Mutating a nanobody against a NifU-like protein

The site on this NifU-like protein from Coxiellaceae posed a mixed chemical problem. Its helices offered greasy side chains that needed covering, while the neighbouring strands and loops exposed polar groups that needed hydrogen-bond partners in exchange for water. A 118-residue nanobody had to serve both. All structures and binding outcomes here came from computational prediction, not measurement.

Target sequence: MNYSKEVLDCFFSVRHSGVLMREHSQIKRGEIGTRDQGYVCKLHVRYELDEIKEAKFQAYGSVLAISACEYVCRWLENKTFKDAKKLTAIHICEKLNLSACETYVALIIERLCKKTLKD

Starting nanobody: EVQLVESGGGLVQAGGSLRLSCAASGSISEIYLQRWYRQAPGKQRELVASILSNGETLYVDSVKGRFTISRDNAENTLYLQMNSLKPEDTAVYYCWDHRWSDNGPDYWGQGTQVTVSS

Backbone model:
């Protein structure tokens, strides 16, 4: 399996794996996937006013799922909700240099992010 | 309570082989990602190899083709087969896993020393 340099950088240098503690007052959480589908991904964001200050994820599944979650967490930090909601699967595909057969993961993680940020 | 216990380290000549083991307690169904890390003297701890719950494996370039990560679910044991060892592989090797939990902690073993002589 030949992953892009960008995918491998995220997979080998995971910095955002984990959970955000409940004592933080403003945390949004989302989850997507099931074990039967072969992946489960959670995204937690802590925010102040309208700005994301910290993002964490937990991911069960493929290298691609973990790498995409890590990338999105890196990208979300210091974004406003308005800007964060602009994330698209195309953005994820371009930044991770995903091949055509890998684009499905970008769609999954885009949906996860939108679920997490929904009011 | 989860405990990870490494074994199988030792002294070996360059070109030789070792097989490291990491015995894990707790339910393996909660384990989503397992890795071996190593820390050479005077260096930061670095990733060596990963194995995912679906069995997929990845290696850093410096060990590709020489090391093999594997696991035995019946014995709750993670392995690192190290072949064609080089002096630069000398390090303390740590197993690590990440489990699905609301508290989300990762777990580390105590480490096992591998020394490769010239």
């Amino acid at each position: 399996m030949n992953y892009s340099k960008e995918v491998l950088d995220c997979f080998f240098s995971v910095r955002h794996s984990g959970v955000l503690m409940r004592e933080h007052s403003q945390i949004k959480r989302g989850e997507i996937g099931t074990r039967d589908q072969g992946y489960v991904c959670k995204l937690h964001v802590r925010y102040e006013l309208d700005e994301i200050k910290e993002a964490k994820f937990q991911a069960y599944g493929s290298v691609l799922a973990i790498s995409a979650c890590e990338y999105v967490c890196r990208w979300l930090e210091n974004k406003t909700f308005k800007d964060a909601k602009k994330l698209t699967a195309i953005h994820i595909c371009e930044k991770l240099n995903l091949s055509a057969c890998e684009t499905y993961v970008a769609l999954i993680i885009e949906r996860l992010c939108k679920k997490t940020l929904k009011d | 309570e989860v405990q990870l216990v490494e074994s199988g380290g030792g002294l070996v000549q360059a070109g030789g082989s070792l097989r490291l083991s990491c015995a894990a307690s707790g339910s393996i169904s909660e384990i989503y990602l397992q890795r071996w890390y190593r820390q050479a003297p005077g260096k930061q701890r670095e990733l060596v190899a990963s194995i995912l719950s679906n069995g997929e494996t990845l290696y850093v370039d410096s060990v590709k083709g020489r090391f093999t990560i594997s696991r035995d679910n019946a014995e709750n044991t993670l392995y690192l087969q190290m072949n064609s060892l080089k002096p630069e592989d000398t390090a303390v090797y740590y197993c690590w896993d990440h489990r699905w939990s609301d508290n989300g902690p990762d777990y580390w073993g105590q480490g096992t020393q591998v020394t490769v002589s010239s």

Numbering runs sequentially along each chain, not by an antibody scheme. Every mutation was made in the nanobody, and each variant was compared with the parent sequence, meaning the best design up to that point.

1. H98A and N103D changed the CDR3 loop, where His98 grazed the target's Ser17 and Gln58 and Asn103 had no stable partner. Relative to the starting sequence, the pair strengthened the predicted association and was carried forward. Both new residues made only marginal contact, but the binder's Tyr32 gained a hydrogen bond to Ser17 and packing against Gln58. Removing the histidine ring may have made room for it.

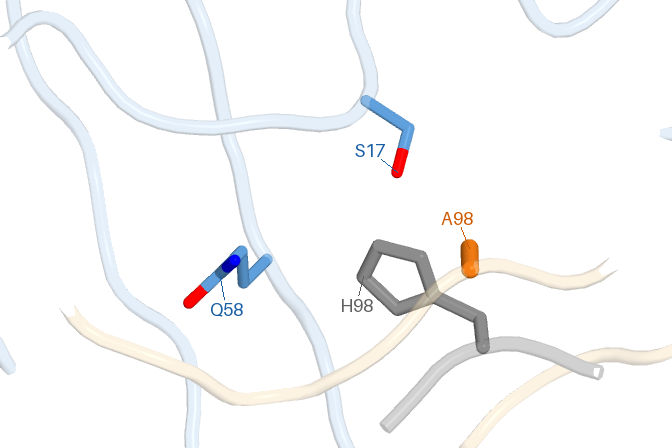
H98A near the target's Ser17 and Gln58, with the old side chain gray, the new one orange and target residues blue. Each close-up shows one of several predicted models, with close polar atoms joined by dashes; the description keeps to bonds found in a majority of the models.

2. S29A altered a CDR1 residue that brushed the target's Arg35, and L52F a CDR2 leucine nestled against its Phe11, Ser62, Val63 and Ile66. This binder was predicted to grip far worse, and no reliable complex emerged. A rigid phenyl ring probably overfilled the hydrophobic patch, although S29A could have contributed.

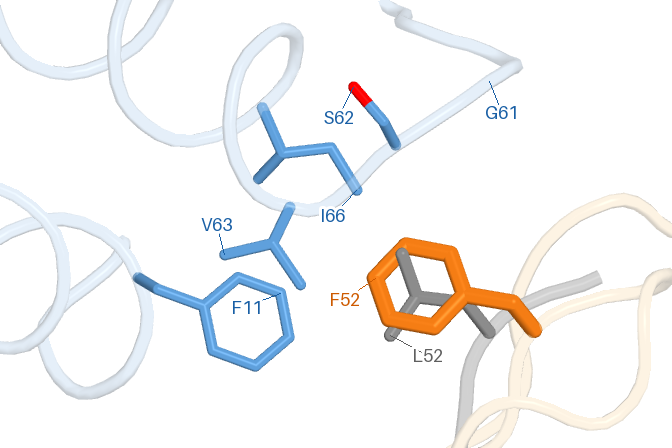
L52F beside the target's Phe11, Ser62, Val63 and Ile66.

3. Y32H and S101D came next. Tyr32 hydrogen-bonded to the target's Ser17 and lay against Gln58 and Ala59, while the Ser101 backbone bonded to Gln58. Computed binding was judged far worse, with no dependable placement. Histidine, being shorter and more polar, may have been unable to replace the tyrosine's reach and packing.

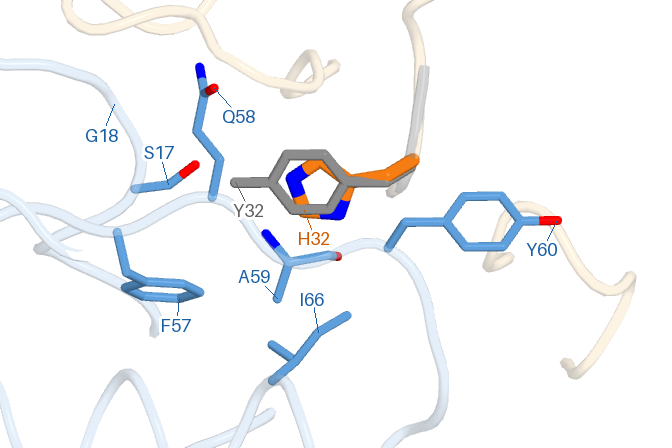
Y32H overlaid on the parent pose, near the target's Ser17, Gln58 and Ala59.

4. L52V and L58V shortened the leucines covering the target's Phe11 and Val63, and D102R reversed a charge paired with its Lys42. The combination was a predicted improvement and became the parent sequence. Both valines still touched Phe11, while Arg102 gave up the salt bridge. The binder's Ser53 and Asn54 gained hydrogen bonds to the target's Gly61 backbone, and its Leu33 reached Ile66. Smaller side chains may have let CDR2 settle closer.

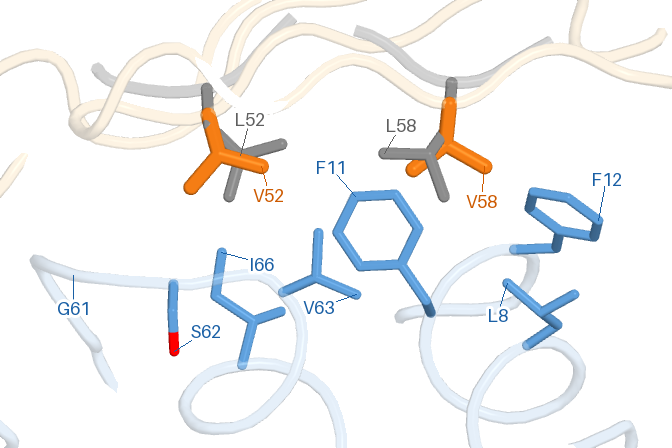
L52V and L58V against the target's Phe11, Phe12, Val63 and Ile66.

5. S53G removed a side chain that touched the target's Tyr60 and bonded to Gly61, and P105K replaced a CDR3 proline with no lasting contact. Together they strengthened the modelled association and were kept. Gly53 used its backbone to hydrogen-bond with Tyr60 and Gly61, while Lys105 found no partner. Glycine's flexibility plausibly let the two loops fit together, though its effect was not isolated.

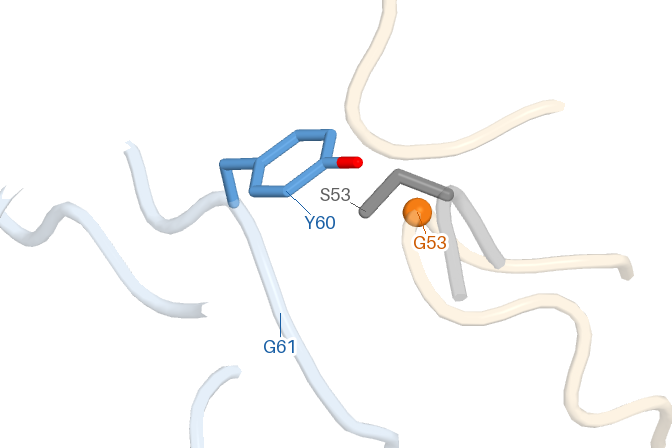
S53G next to the target's Tyr60 and Gly61.

6. D103E and G104L enlarged CDR3 residues at the rim, where Asp103 skimmed the target's Val19 and Met21, and Gly104 its Gly18, Val19 and Gln58. The predicted grip was far worse. Leu104 rested on Ser17, but the binder's Tyr32 lost Gln58 and Tyr60, and its Leu33 lost Ile66. The added bulk may have levered CDR1 away.

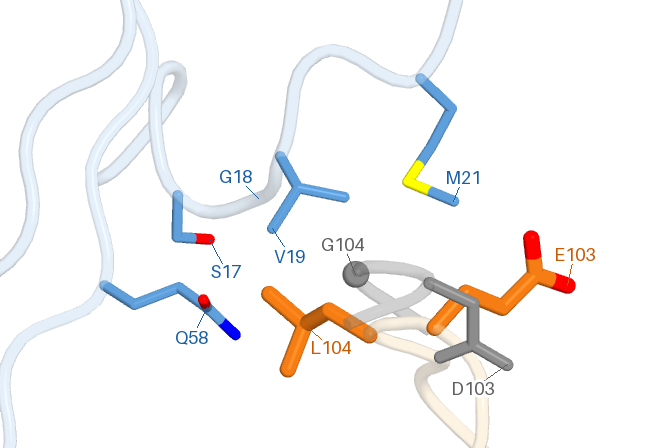
G104L and D103E near the target's Ser17, Val19 and Met21.

7. L33V trimmed a CDR1 leucine spanning the target's Phe11 and Ile66, and G104E put a charge on the lightly touching Gly104. Modelled binding was judged far worse. Glu104 gained a salt bridge to the target's Lys56 and a hydrogen bond to Gly18, yet Val33 missed Ile66, and the binder's Tyr32 and Arg99 let go of Gln58. New bonds at the rim apparently could not repay losses at the centre.

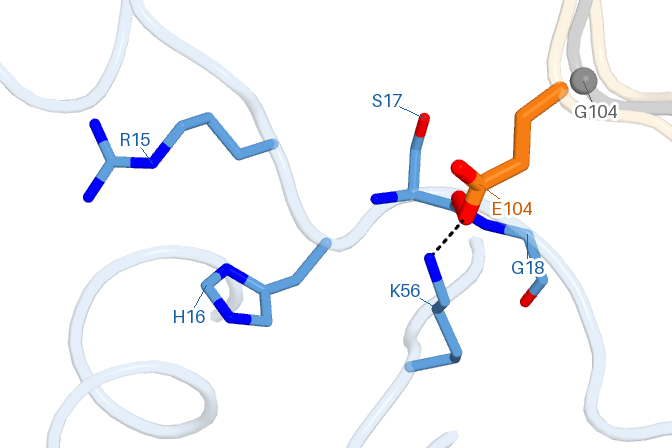
G104E with the target's Ser17, Gly18 and Lys56, the old binder overlaid on the new pose.

8. R35V, S50W and G53Q were combined. The binder's Arg35 bonded to the backbone of the target's Phe11, Ser50 sat against that residue, and Gly53 held Tyr60 and Gly61. The variant was likely a major setback, and its position on the target was uncertain. Valine cannot supply arginine's hydrogen bond, and tryptophan may have crowded Phe11.

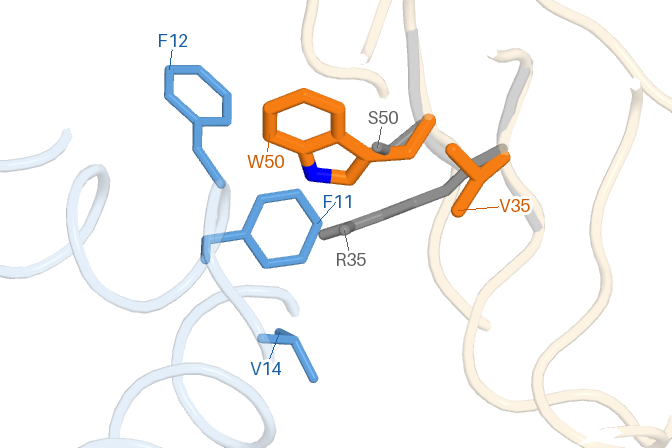
S50W and R35V overlaid on the parent pose, by the target's Phe11 and Phe12.

9. Y32F removed the hydroxyl from the tyrosine bonded to the target's Ser17, and G53F added a ring where the backbone met Tyr60 and Gly61. The computed association weakened greatly. Phe32 still touched Ser17 but could not hydrogen-bond to it. Phe53 leaned on Tyr60, while both it and the binder's Asn54 lost their bonds to Gly61. Extra hydrophobic surface seemed a poor exchange for these polar contacts.

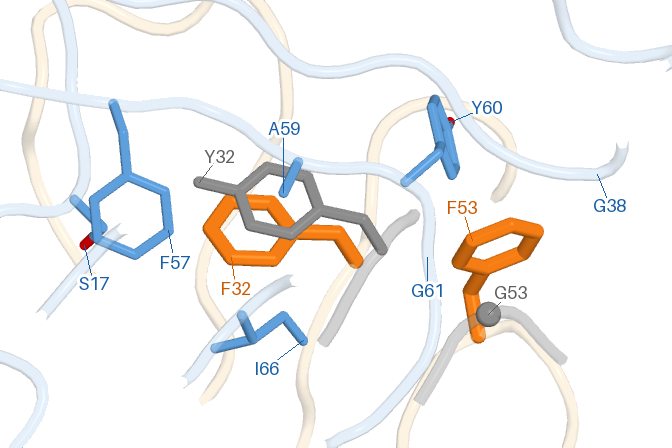
Y32F and G53F among the target's Ser17, Ala59, Tyr60 and Gly61.

10. E56Y replaced a CDR2 glutamate hydrogen-bonded to the target's Tyr3 and Val63 backbone. With it came V58I, against Phe11, Phe12 and Val63, and R102M, barely reaching Val19 and Met21. This binder was expected to grip far worse and had no credible pose. Losing the carboxylate was the likeliest cause, since position 58 had previously accommodated leucine and Arg102 made little contact.

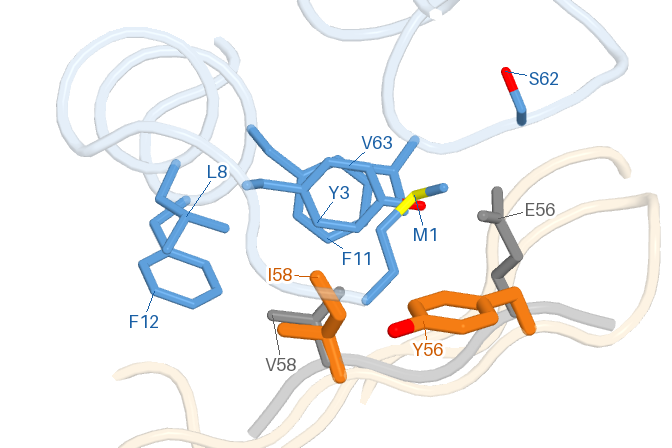
V58I and E56Y near the target's Tyr3, Phe11, Phe12 and Val63.

11. S50T added a methyl group beside the target's Phe11, and G53Y changed the glycine bonded to Tyr60 and Gly61. Predicted binding was judged far worse. Thr50 kept its contact and Tyr53 lay on Tyr60, but the Gly61 bonds from binder positions 53 and 54 vanished. As with phenylalanine, the ring probably held the backbones apart.

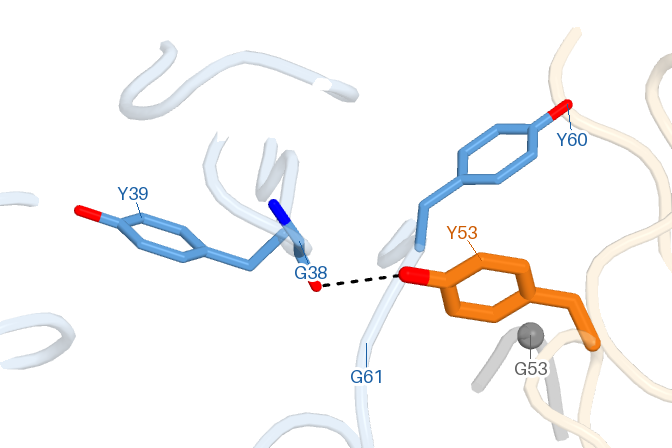
G53Y by the target's Tyr60 and Gly61.

12. G53P and N54S altered the CDR2 residues bonded to the target's Gly61, and W100D removed a CDR3 ring spread over its Glu31, Val40, Cys41, Lys42 and Gln58. The prediction was a severe setback. Asp100 formed a salt bridge with Lys42 but lost the broad packing. Pro53, which lacks a backbone NH, merely rested on Tyr60, and Ser54 hardly reached Gly61. Either region could have accounted for the decline.

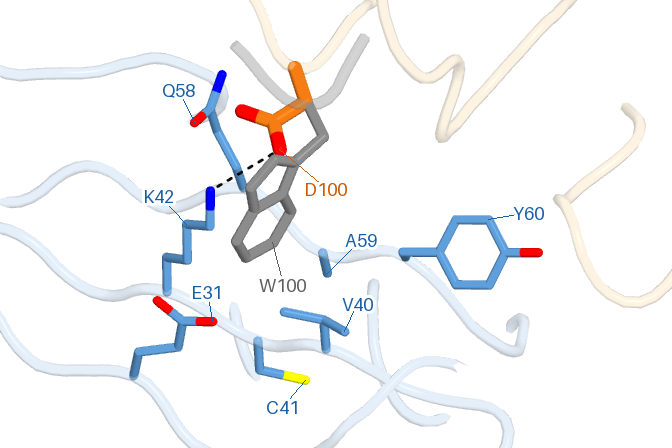
W100D over the target's Glu31, Val40, Lys42 and Gln58.

13. E30Q and D103H removed negative charges that grazed the target's Arg35 and its Val19 and Met21, respectively. They left the predicted association about the same, so the parent sequence stayed. Gln30 had no consistent partner, and His103 was as peripheral as the aspartate. Neither charge appeared important.

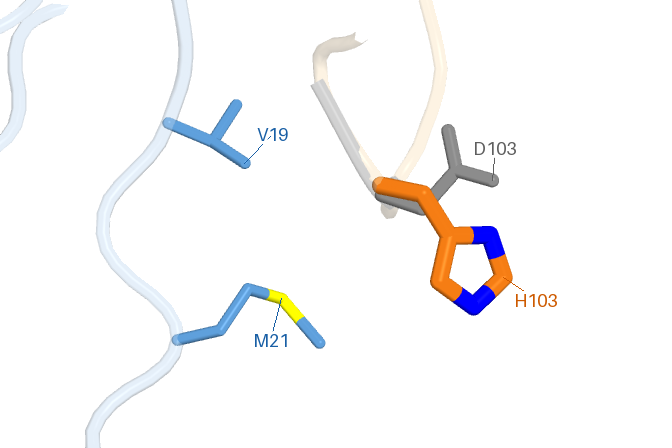
D103H near the target's Val19 and Met21.

14. L33P changed the leucine on the target's Phe11 and Ile66, and G104V the glycine close to its Gly18, Val19 and Gln58. The modelled grip was far worse, and no trustworthy complex formed. Proline may have distorted CDR1, or valine may have crowded the rim, as larger residues there had seemed to do.

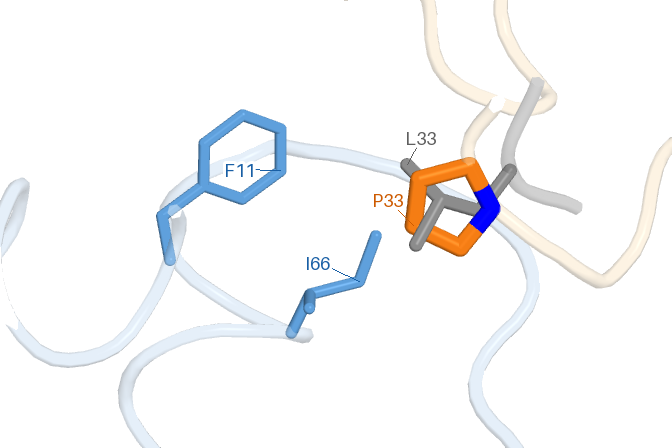
L33P beside the target's Phe11 and Ile66.

15. R35T and S50T changed residues contacting the target's Phe11, while E56L replaced the glutamate bonded to its Tyr3 and Val63. Computed binding was judged far worse, and the pose was unresolved. Threonine was probably too short to stand in for arginine, and a leucine side chain cannot hydrogen-bond, so both polar anchors may have gone at once.

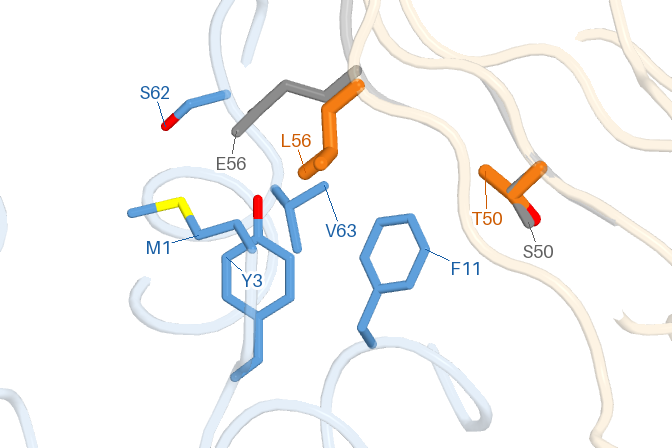
E56L and S50T overlaid on the parent pose, near the target's Tyr3, Phe11 and Val63.

16. G53F, at the target's Tyr60 and Gly61, was paired this time with R102V, at the fringe near Val19 and Met21. The result was a predicted setback. Val102 remained marginal, while Phe53 again rested on Tyr60 and the binder's Asn54 lost Gly61 and Ser62. The decline was milder than in variant 9, suggesting that losing the Tyr32 hydroxyl had cost something there too.

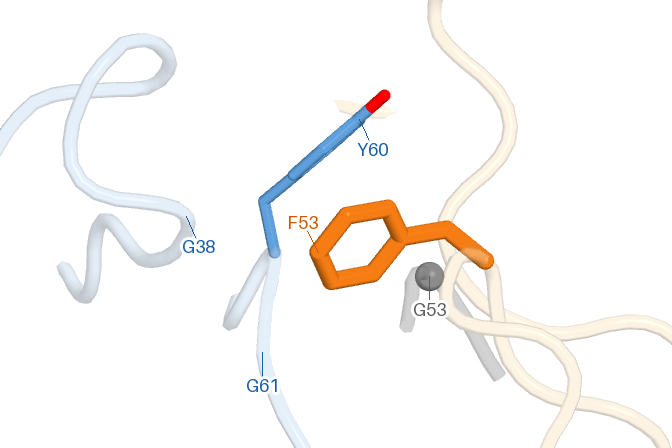
G53F against the target's Tyr60 and Gly61.

17. E30I replaced the glutamate skimming the target's Arg35, and S101D the serine whose backbone bonded to Gln58. The modelled association was essentially unaltered, and neither was retained. Ile30 reached Tyr60, while the binder's Glu56 lost its bond to Tyr3. Asp101 preserved the backbone bond, which pointed to Y32H as the likelier problem in variant 3.

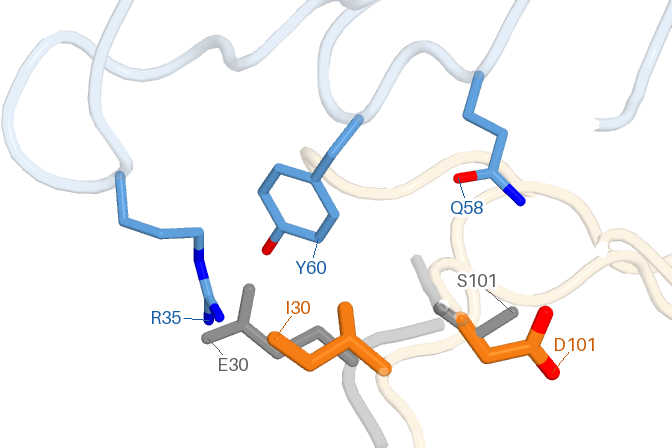
S101D and E30I with the target's Arg35, Gln58 and Tyr60.

18. I31Y enlarged a CDR1 residue that brushed the target's Tyr60, and G53N changed the glycine bonded to Tyr60 and Gly61. This binder was predicted to grip about the same, leaving the parent sequence in place. Tyr31 stayed peripheral. The backbone-to-backbone bonds disappeared, but the binder's Asn53 and Asn54 bonded to the Gly61 backbone through their side chains, which probably compensated.

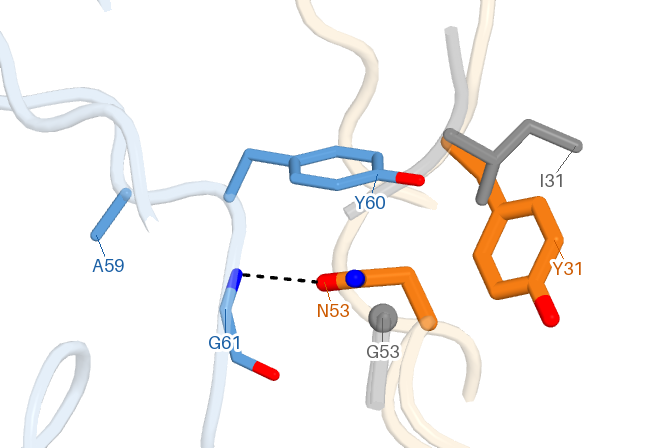
G53N and I31Y near the target's Ala59, Tyr60 and Gly61.

The best design was variant 5, carrying L52V, S53G, L58V, H98A, D102R, N103D and P105K. Its interface was confidently modelled, and it was predicted to bind far better than the starting nanobody.

Final sequence: EVQLVESGGGLVQAGGSLRLSCAASGSISEIYLQRWYRQAPGKQRELVASIVGNGETVYVDSVKGRFTISRDNAENTLYLQMNSLKPEDTAVYYCWDARWSRDGKDYWGQGTQVTVSS

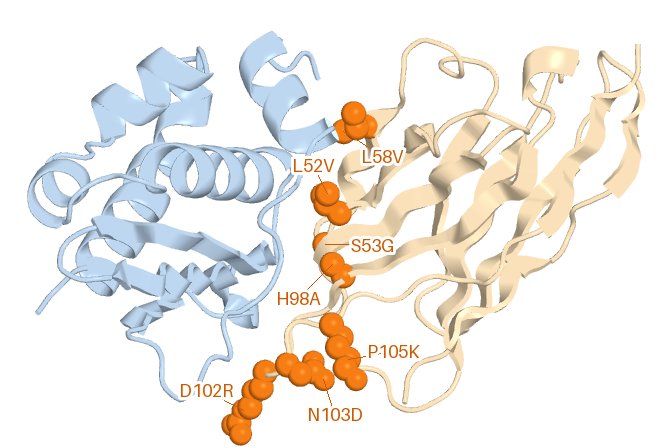
The final complex, with the target pale blue, the binder pale orange and side chains that differ from the start as orange spheres.

For the target's Phe11, Phe12, Val63 and Ile66, the predictions favored modest aliphatic side chains: the binder's Leu33, Leu47, Val52 and Val58, with a small Ser50 alongside. At the target's Gly61 they favored hydrogen bonds from binder positions 53 and 54, with glycine or asparagine at 53. The best design also kept the binder's Tyr32, Arg35 and Glu56 as polar anchors, Trp100 across the target's strands, and backbone bonds from positions 99 and 101 to Gln58. Binder positions 30, 31, 101 and 103 tolerated some side-chain change.

The predictions argued against aromatic rings at binder positions 50, 52 and 53, proline at 33 or 53, a side chain at 104, and trading central contacts for new salt bridges. Because mutations always came in groups, these preferences remained inferences, firmest where a pattern recurred, as at positions 53 and 104.